Nanobody substitutions against Spiroplasma RNA polymerase subunit delta

The target was DNA-directed RNA polymerase subunit delta from Spiroplasma, possibly a single domain of it.

Target sequence: MQNETLIEIAYSFLCKKEKSSFNEIWTHVKKQCNISKENEEKFAGELYTGMILNANFFLKNDKFWYKRSEVSLEEIKEQLTRVEIPSNKEDE

Starting nanobody, numbered sequentially rather than by an antibody scheme: QVQLQESGGGLVQAGGSLRLSCAASERTSSLYGMGWFRQGPGKEREFAAAINFILDSTYYADSVKGRFTISRDNDKNTVYLQMNSLKPDDTAVYYCAAVPLGRYFGTRDAKNMDYWGQGTQVTVSS

Folding the sequences together gives this model.
Amino acid sequence: MQNETLIEIAYSFLCKKEKSSFNEIWTHVKKQCNISKENEEKFAGELYTGMILNANFFLKNDKFWYKRSEVSLEEIKEQLTRVEIPSNKEDE
Amino acid sequence: QVQLQESGGGLVQAGGSLRLSCAASERTSSLYGMGWFRQGPGKEREFAAAINFILDSTYYADSVKGRFTISRDNDKNTVYLQMNSLKPDDTAVYYCAAVPLGRYFGTRDAKNMDYWGQGTQVTVSS
Repeated sequence: MQNETLIEIAYSFLCKKEKSSFNEIWTHVKKQCNISKENEEKFAGELYTGMILNANFFLKNDKFWYKRSEVSLEEIKEQLTRVEIPSNKEDE
Repeated sequence: QVQLQESGGGLVQAGGSLRLSCAASERTSSLYGMGWFRQGPGKEREFAAAINFILDSTYYADSVKGRFTISRDNDKNTVYLQMNSLKPDDTAVYYCAAVPLGRYFGTRDAKNMDYWGQGTQVTVSS
């Protein structure tokens, strides 16, 4: 299963909604791609990782996914300042 | 680096029950899943049970299905294994293991686990 196919299906689903949980998105993707139970963990993990890395998706603190274009810069900054990851401290 | 600490092992008679606990040193929100593997005398380590935190799904080896139940407490970053109807063949060292987020391999293969506990002995007498 191609990762870009899963991402495209997930994004199309999310575009029909104001927000969606990962489980709602995954249930849709699994059905559309006819993913077997044996392969669920692999493809769900690929999808989740792909969504985290994709610029069109944004995961808010309420654990719902939103279209990035509909999330204000102030809200993004507020979420980043609440995270206790010391991104400025270290050698990454 | 996630540290895993098992507890709850011991000696129990056949037909009895035990509950194992595995506490993770970091939030389970950084993990894809956690599971239990076991190694009996003279045997290779084998899968017993796992929970996937993203799918909210559970998986069991055929040899324990219906007798063992895996569950979690997100507030305590802890996974539990309730073992009922224990048999002498369940005697093993039980290991807790975890897969971090960013990996998309399954939770049922020991080779996919990045973090391991020290193990806890479960002995089932006849």

All structures and binding effects described here were predicted by computation, and none was measured in a laboratory.

With G102D+Y104V+G106R in place, the binder was predicted to fall far short of its parent, the starting design. In CDR3, Tyr104 had packed against target Gly45 and Glu46, while Gly102 and Gly106 grazed target Thr49 and Glu41. The variant had no reliable pose. A lost ring or a stiffer loop could have been responsible.

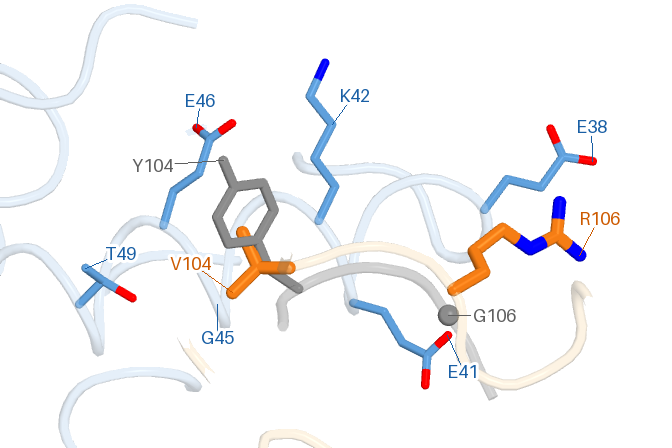
Y104V and G106R near target Glu41, Gly45 and Glu46, with old side chains gray, new ones orange and target residues blue. The close-ups each come from a single predicted structure, whose polar contacts are dashed; a bond that most other predictions lack is treated as absent in the text.

The N52D+I54T variant was modelled as a far weaker binder than the parent and could not be placed confidently. In CDR2, Asn52 had hydrogen-bonded to target Glu41, and Ile54 had rested on target Phe22 and Tyr48. Aspartate would put like charges together, and threonine would offer those rings less hydrophobic surface.

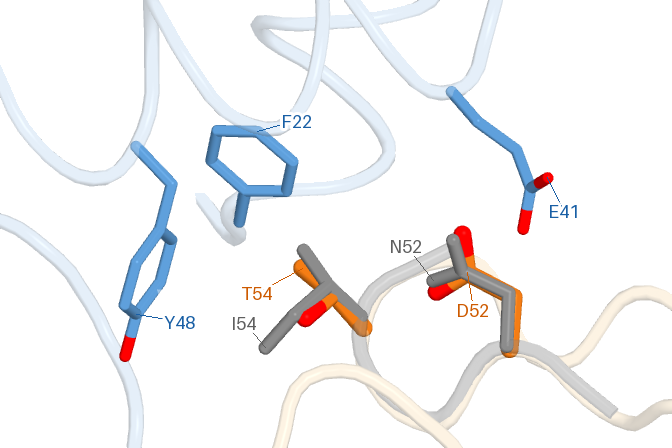
N52D and I54T, overlaid on the parent's pose, with target Phe22, Glu41 and Tyr48.

In the Y104F+G106S+T107A variant, predicted recognition of the target was much poorer, with no dependable pose. Binder Thr107 in CDR3 had held target Glu41 through both backbone and side-chain hydrogen bonds. Alanine cannot make the latter, though the other substitutions may also have contributed.

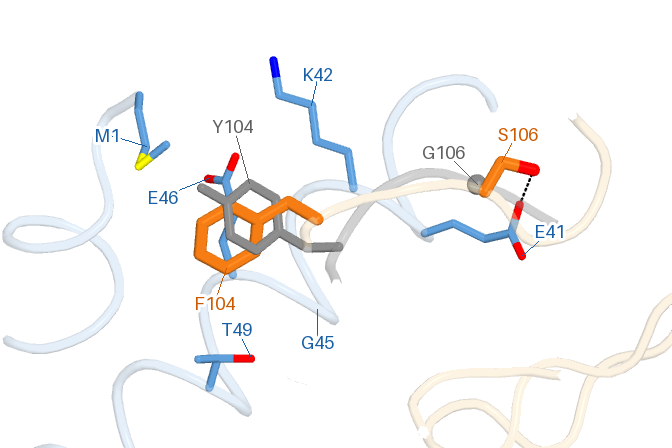
Y104F and G106S near target Glu41, Gly45 and Glu46.

L101F moved predicted binding upward, and this variant became the parent. Both leucine and phenylalanine at this CDR3 position packed against target Tyr48, so the contacts did not explain the gain.

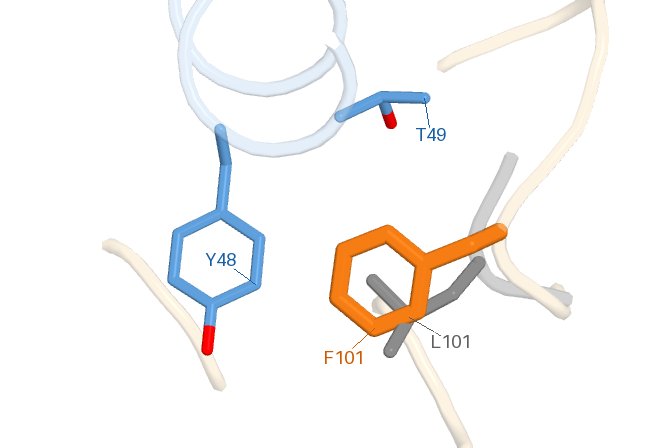
L101F beside target Tyr48 and Thr49.

Given T107V, the model expected greatly diminished binding and found no convincing pose. Valine is nearly threonine's shape but has a methyl in place of the hydroxyl, which suggested that the side-chain hydrogen bond to target Glu41 was important.

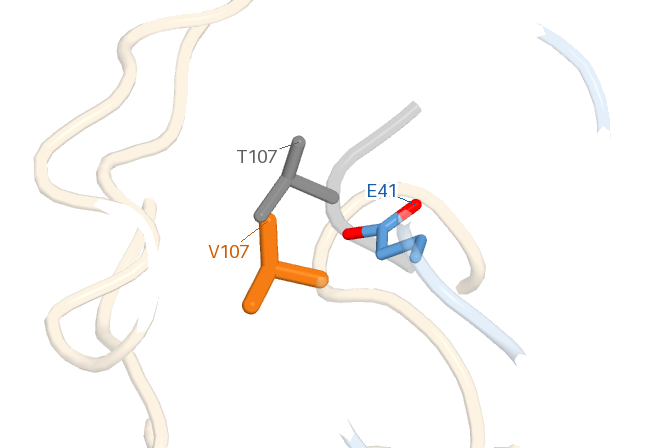
T107V beside target Glu41.

For the binder carrying E26L+L55G+F101V, computed association was strongly disfavored relative to the parent. Binder Glu26 in CDR1 had made no stable contact, but Leu55 in CDR2 had lain against target Trp26, Glu40, Glu41 and Ala44, and Phe101 against target Tyr48. Shrinking both hydrophobic side chains may explain why no reliable pose remained.

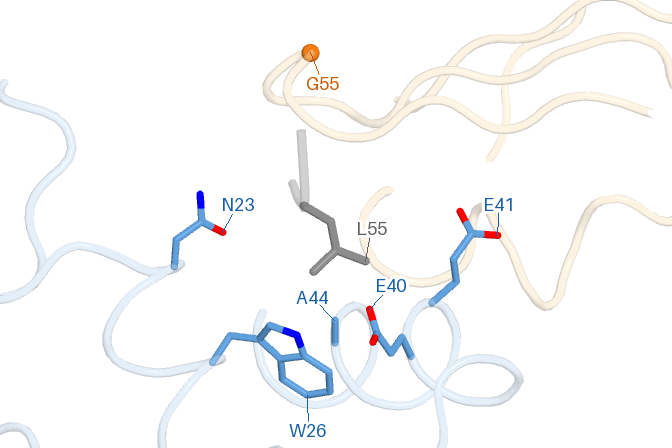
L55G, overlaid on the parent's pose, with target Trp26, Glu40, Glu41 and Ala44.

With F105W in place, the binder was predicted to roughly match the parent, which was retained. Tryptophan at this CDR3 position packed on target Lys42, Gly45 and Glu46, as phenylalanine had. The pose shifted, however, and backbone hydrogen bonds to target Lys42 and Gly45, from binder residues 105 and 32 respectively, disappeared. The larger ring seemed tolerated without adding anything.

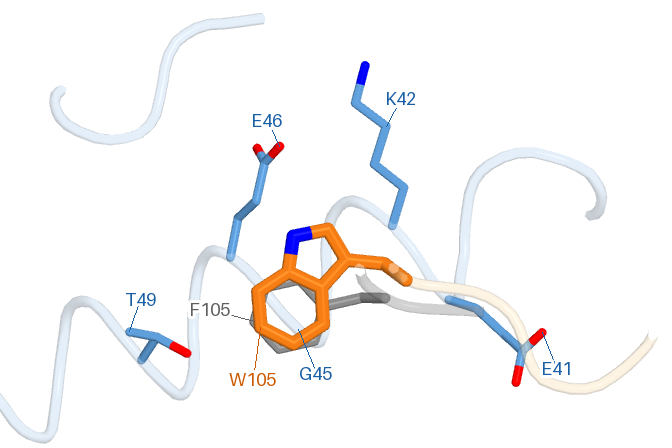
F105W with target Lys42, Gly45 and Glu46.

The L55I+Y59F variant was modelled as weaker than the parent. In CDR2, Ile55 kept leucine's partners, Phe59 reached target Lys37 as well as Glu41, and Ser57 gained a hydrogen bond to target Glu40. In CDR1, however, Tyr32 lost its packing on target Glu41 and Gly45 and its hydrogen bond to the latter, which may have outweighed those gains.

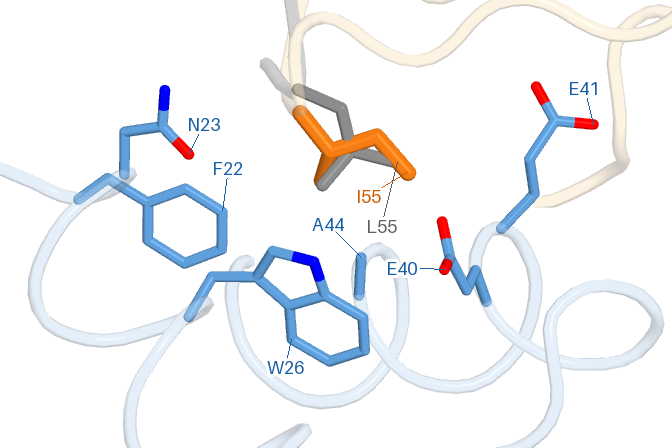
L55I with target Trp26, Glu40, Glu41 and Ala44.

In the F105I variant, predicted recognition was poorer, and the pose was uncertain. A flat ring can lie close to a helix at a glycine such as target Gly45, and branched isoleucine probably fitted that surface less well.

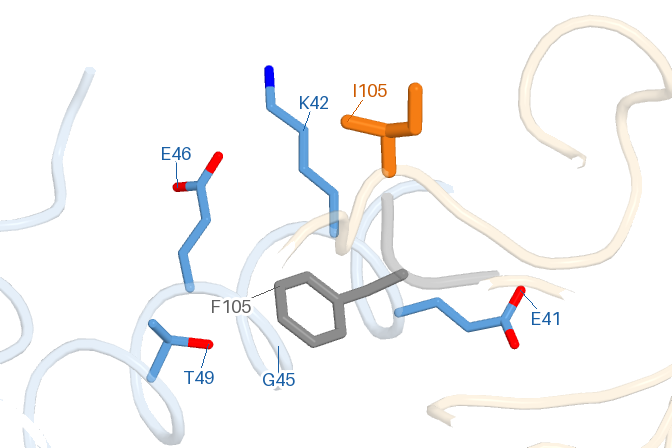
F105I with target Lys42, Gly45 and Glu46.

For I54L, predicted binding went up, giving a new parent. Leu54 kept the contacts with target Phe22 and Tyr48 and added Ala44. The pose shifted, with binder Arg108 gaining a hydrogen bond to the target Lys37 backbone and binder Tyr32 losing its bond to Gly45. Branching farther from the backbone may have let leucine fill this hydrophobic patch better.

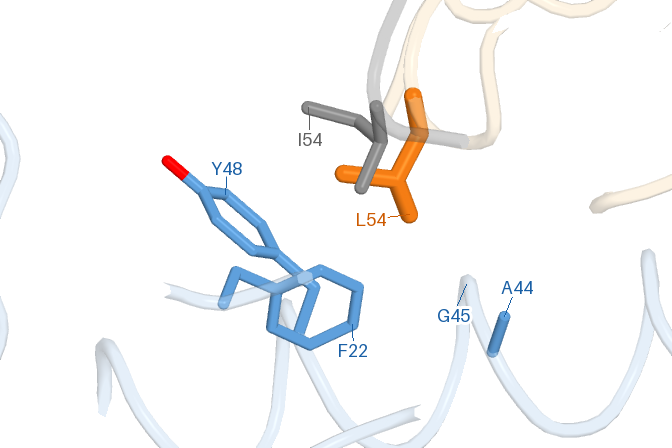
I54L with target Phe22, Ala44 and Tyr48.

Given Y32F+F101R+G106N, the model expected much weaker binding. Binder residue 32 went from packing on target Glu41 and Gly45 and bonding to the Glu41 backbone to only brushing Glu41. Arg101 scarcely reached target Tyr48, Asn106 stayed marginal, and binder Arg108 lost its bond to target Lys37. Replacing a hydrophobic partner of Tyr48 with a charged one was a plausible cause, but was not tested alone.

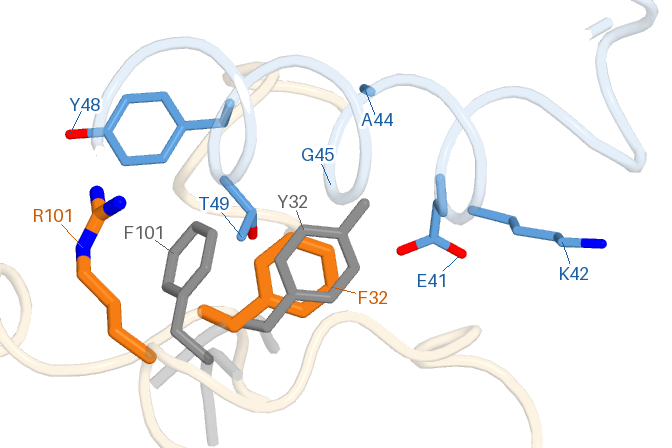
Y32F and F101R with target Glu41, Gly45 and Tyr48.

For the binder carrying Y32F+Y104G+F105Y, computed association was favored over the parent, which it replaced. Phe32 gave up the hydrogen bond to the target Glu41 backbone but this time stayed packed on Glu41 and Gly45. Binder residue 104 had no stable contact before or after. Tyr105 kept the ring's packing and hydrogen-bonded to target Thr49, while the backbone bond to Lys42 was lost. No single substitution could be credited.

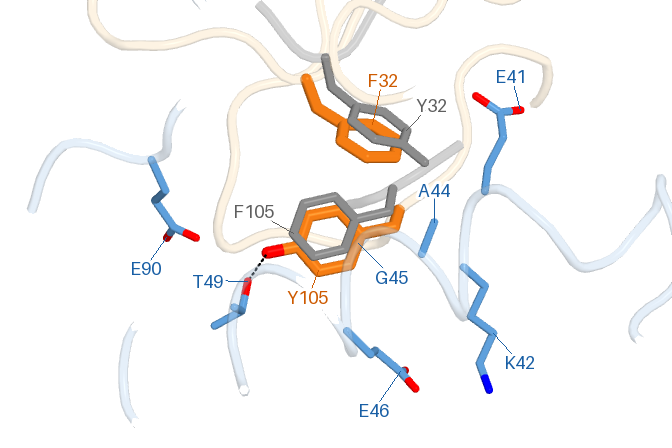
Y32F and F105Y with target Glu41, Gly45, Glu46 and Thr49.

With N52H in place, the binder was predicted to do far worse than the parent and had no trustworthy pose. The bulkier histidine probably could not reproduce the hydrogen bond from asparagine's compact amide to target Glu41.

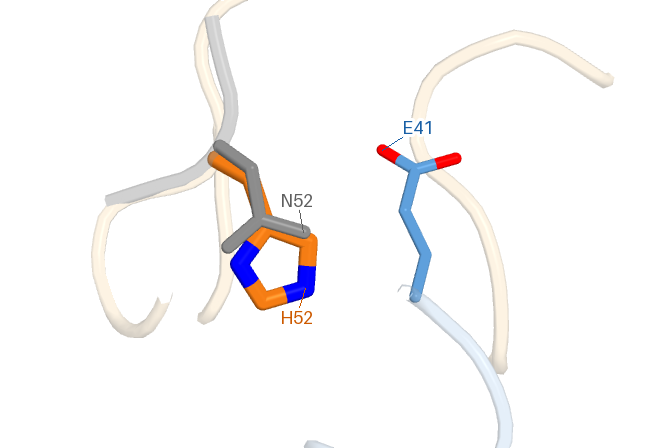
N52H beside target Glu41.

The F101L+N112D variant was modelled as the stronger binder and became the parent. The restored Leu101 still packed on target Tyr48, and residue 112 in CDR3 made no stable contact in either form. The backbone of binder Gly102 gained a hydrogen bond to target Thr49, while binder Tyr105 stopped packing on target Lys42. Since L101F had helped earlier, either the preference at 101 depended on the surrounding sequence or Asp112 acted indirectly.

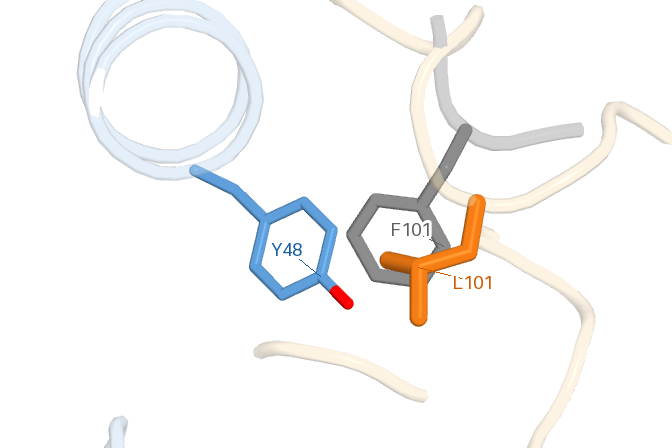
F101L beside target Tyr48, with the old binder overlaid on the new pose.

In the R27K+L55F+T58I variant, predicted recognition was far poorer. Binder residue 27 in CDR1 stayed clear of the target, residue 58 in CDR2 lost a faint contact with target Lys37, and Phe55 touched the same residues as leucine had. These small changes did not account for so large a drop.

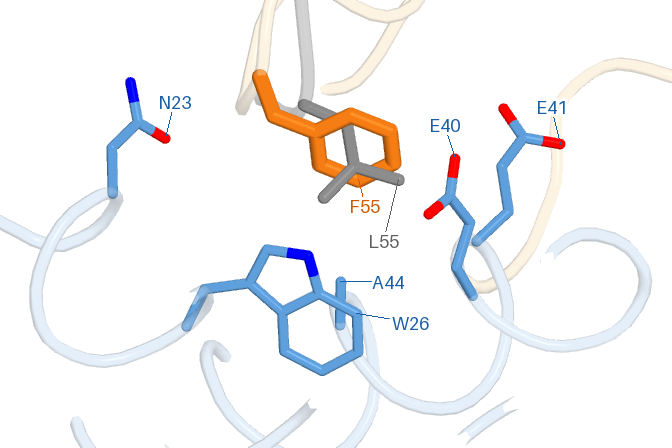
L55F with target Trp26, Glu40, Glu41 and Ala44.

L55Y sent predicted binding sharply downward. Tyr55 kept target Trp26 and Ala44 but lost Glu40 and Glu41, and the pose shifted. Binder Leu54 left target Ala44, and the backbones of binder Gly102 and Tyr105 lost hydrogen bonds to target Thr49 and Lys42, the latter having been present again in the parent. The ring appeared to fit poorly enough to disturb CDR3 as well.

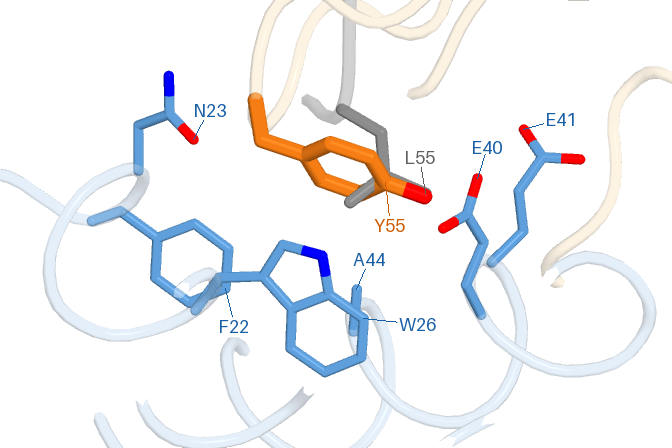
L55Y with target Trp26, Glu40, Glu41 and Ala44.

Given Y105F, the model expected essentially unaltered binding, and the parent stayed. Phe105 lost the hydrogen bond to target Thr49 but kept the packing on Gly45 and Glu46 and the backbone bond to Lys42. The ring therefore seemed to matter more than its hydroxyl.

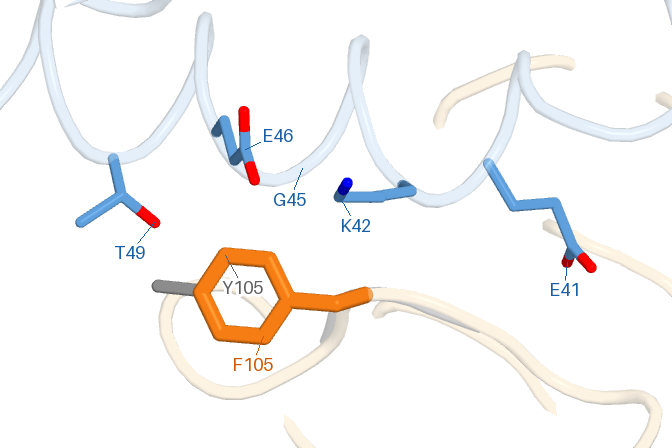
Y105F with target Lys42, Gly45, Glu46 and Thr49.

For the binder carrying L54F+L55M+G104H, computed association was heavily disfavored, and no reliable pose emerged. Both CDR2 leucines had been well packed, whereas Gly104 had only skimmed target Gly45. Disturbing the leucine pair was a likely cause, though histidine may have contributed.

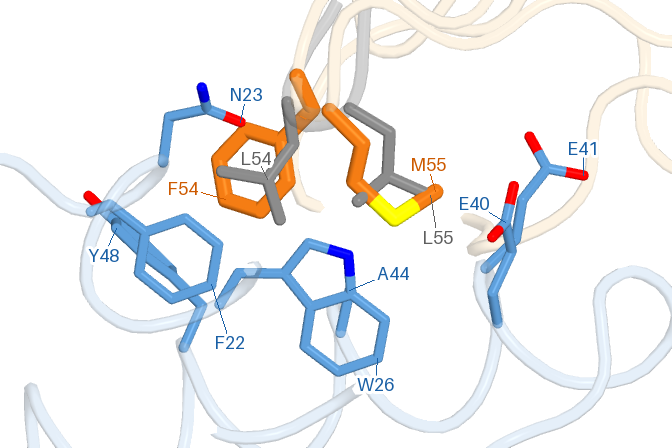
L54F and L55M with target Phe22, Trp26, Ala44 and Tyr48.

The best design overall was the F101L+N112D variant, which differed from the start by Y32F+I54L+Y104G+F105Y+N112D. It was predicted to bind far better than the starting nanobody, with a confidently modelled interface.

Final sequence: QVQLQESGGGLVQAGGSLRLSCAASERTSSLFGMGWFRQGPGKEREFAAAINFLLDSTYYADSVKGRFTISRDNDKNTVYLQMNSLKPDDTAVYYCAAVPLGRGYGTRDAKDMDYWGQGTQVTVSS

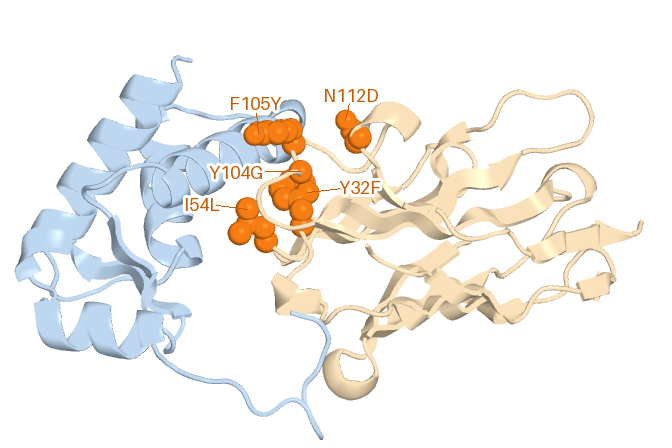
The final complex, with the target pale blue, the binder pale orange and side chains that differ from the start as orange spheres.

The predictions favored a binder that surrounded Glu41 on the target's helical surface with hydrogen-bond donors. Asn52 and Thr107 supplied these, and every variant that replaced either fared far worse. In the final model, binder Arg108 also formed a salt bridge with Glu41 and bonded to the target Glu38 backbone, while binder Tyr59 bonded to target Glu40.

Beside this polar center, the models favored leucines at binder positions 54 and 55, covering target Phe22, Trp26, Ala44 and Tyr48, and leucine or phenylalanine at 101 against Tyr48. They also favored aromatic rings at 32 and 105 over target Gly45, with the hydroxyls apparently optional. The changes to avoid, on these predictions, were histidine at 52, tyrosine at 55, isoleucine at 105 and loss of the hydroxyl at 107. Aspartate at 52, other replacements at 55, and valine or arginine at 101 also looked unfavorable, but were seen only alongside other substitutions.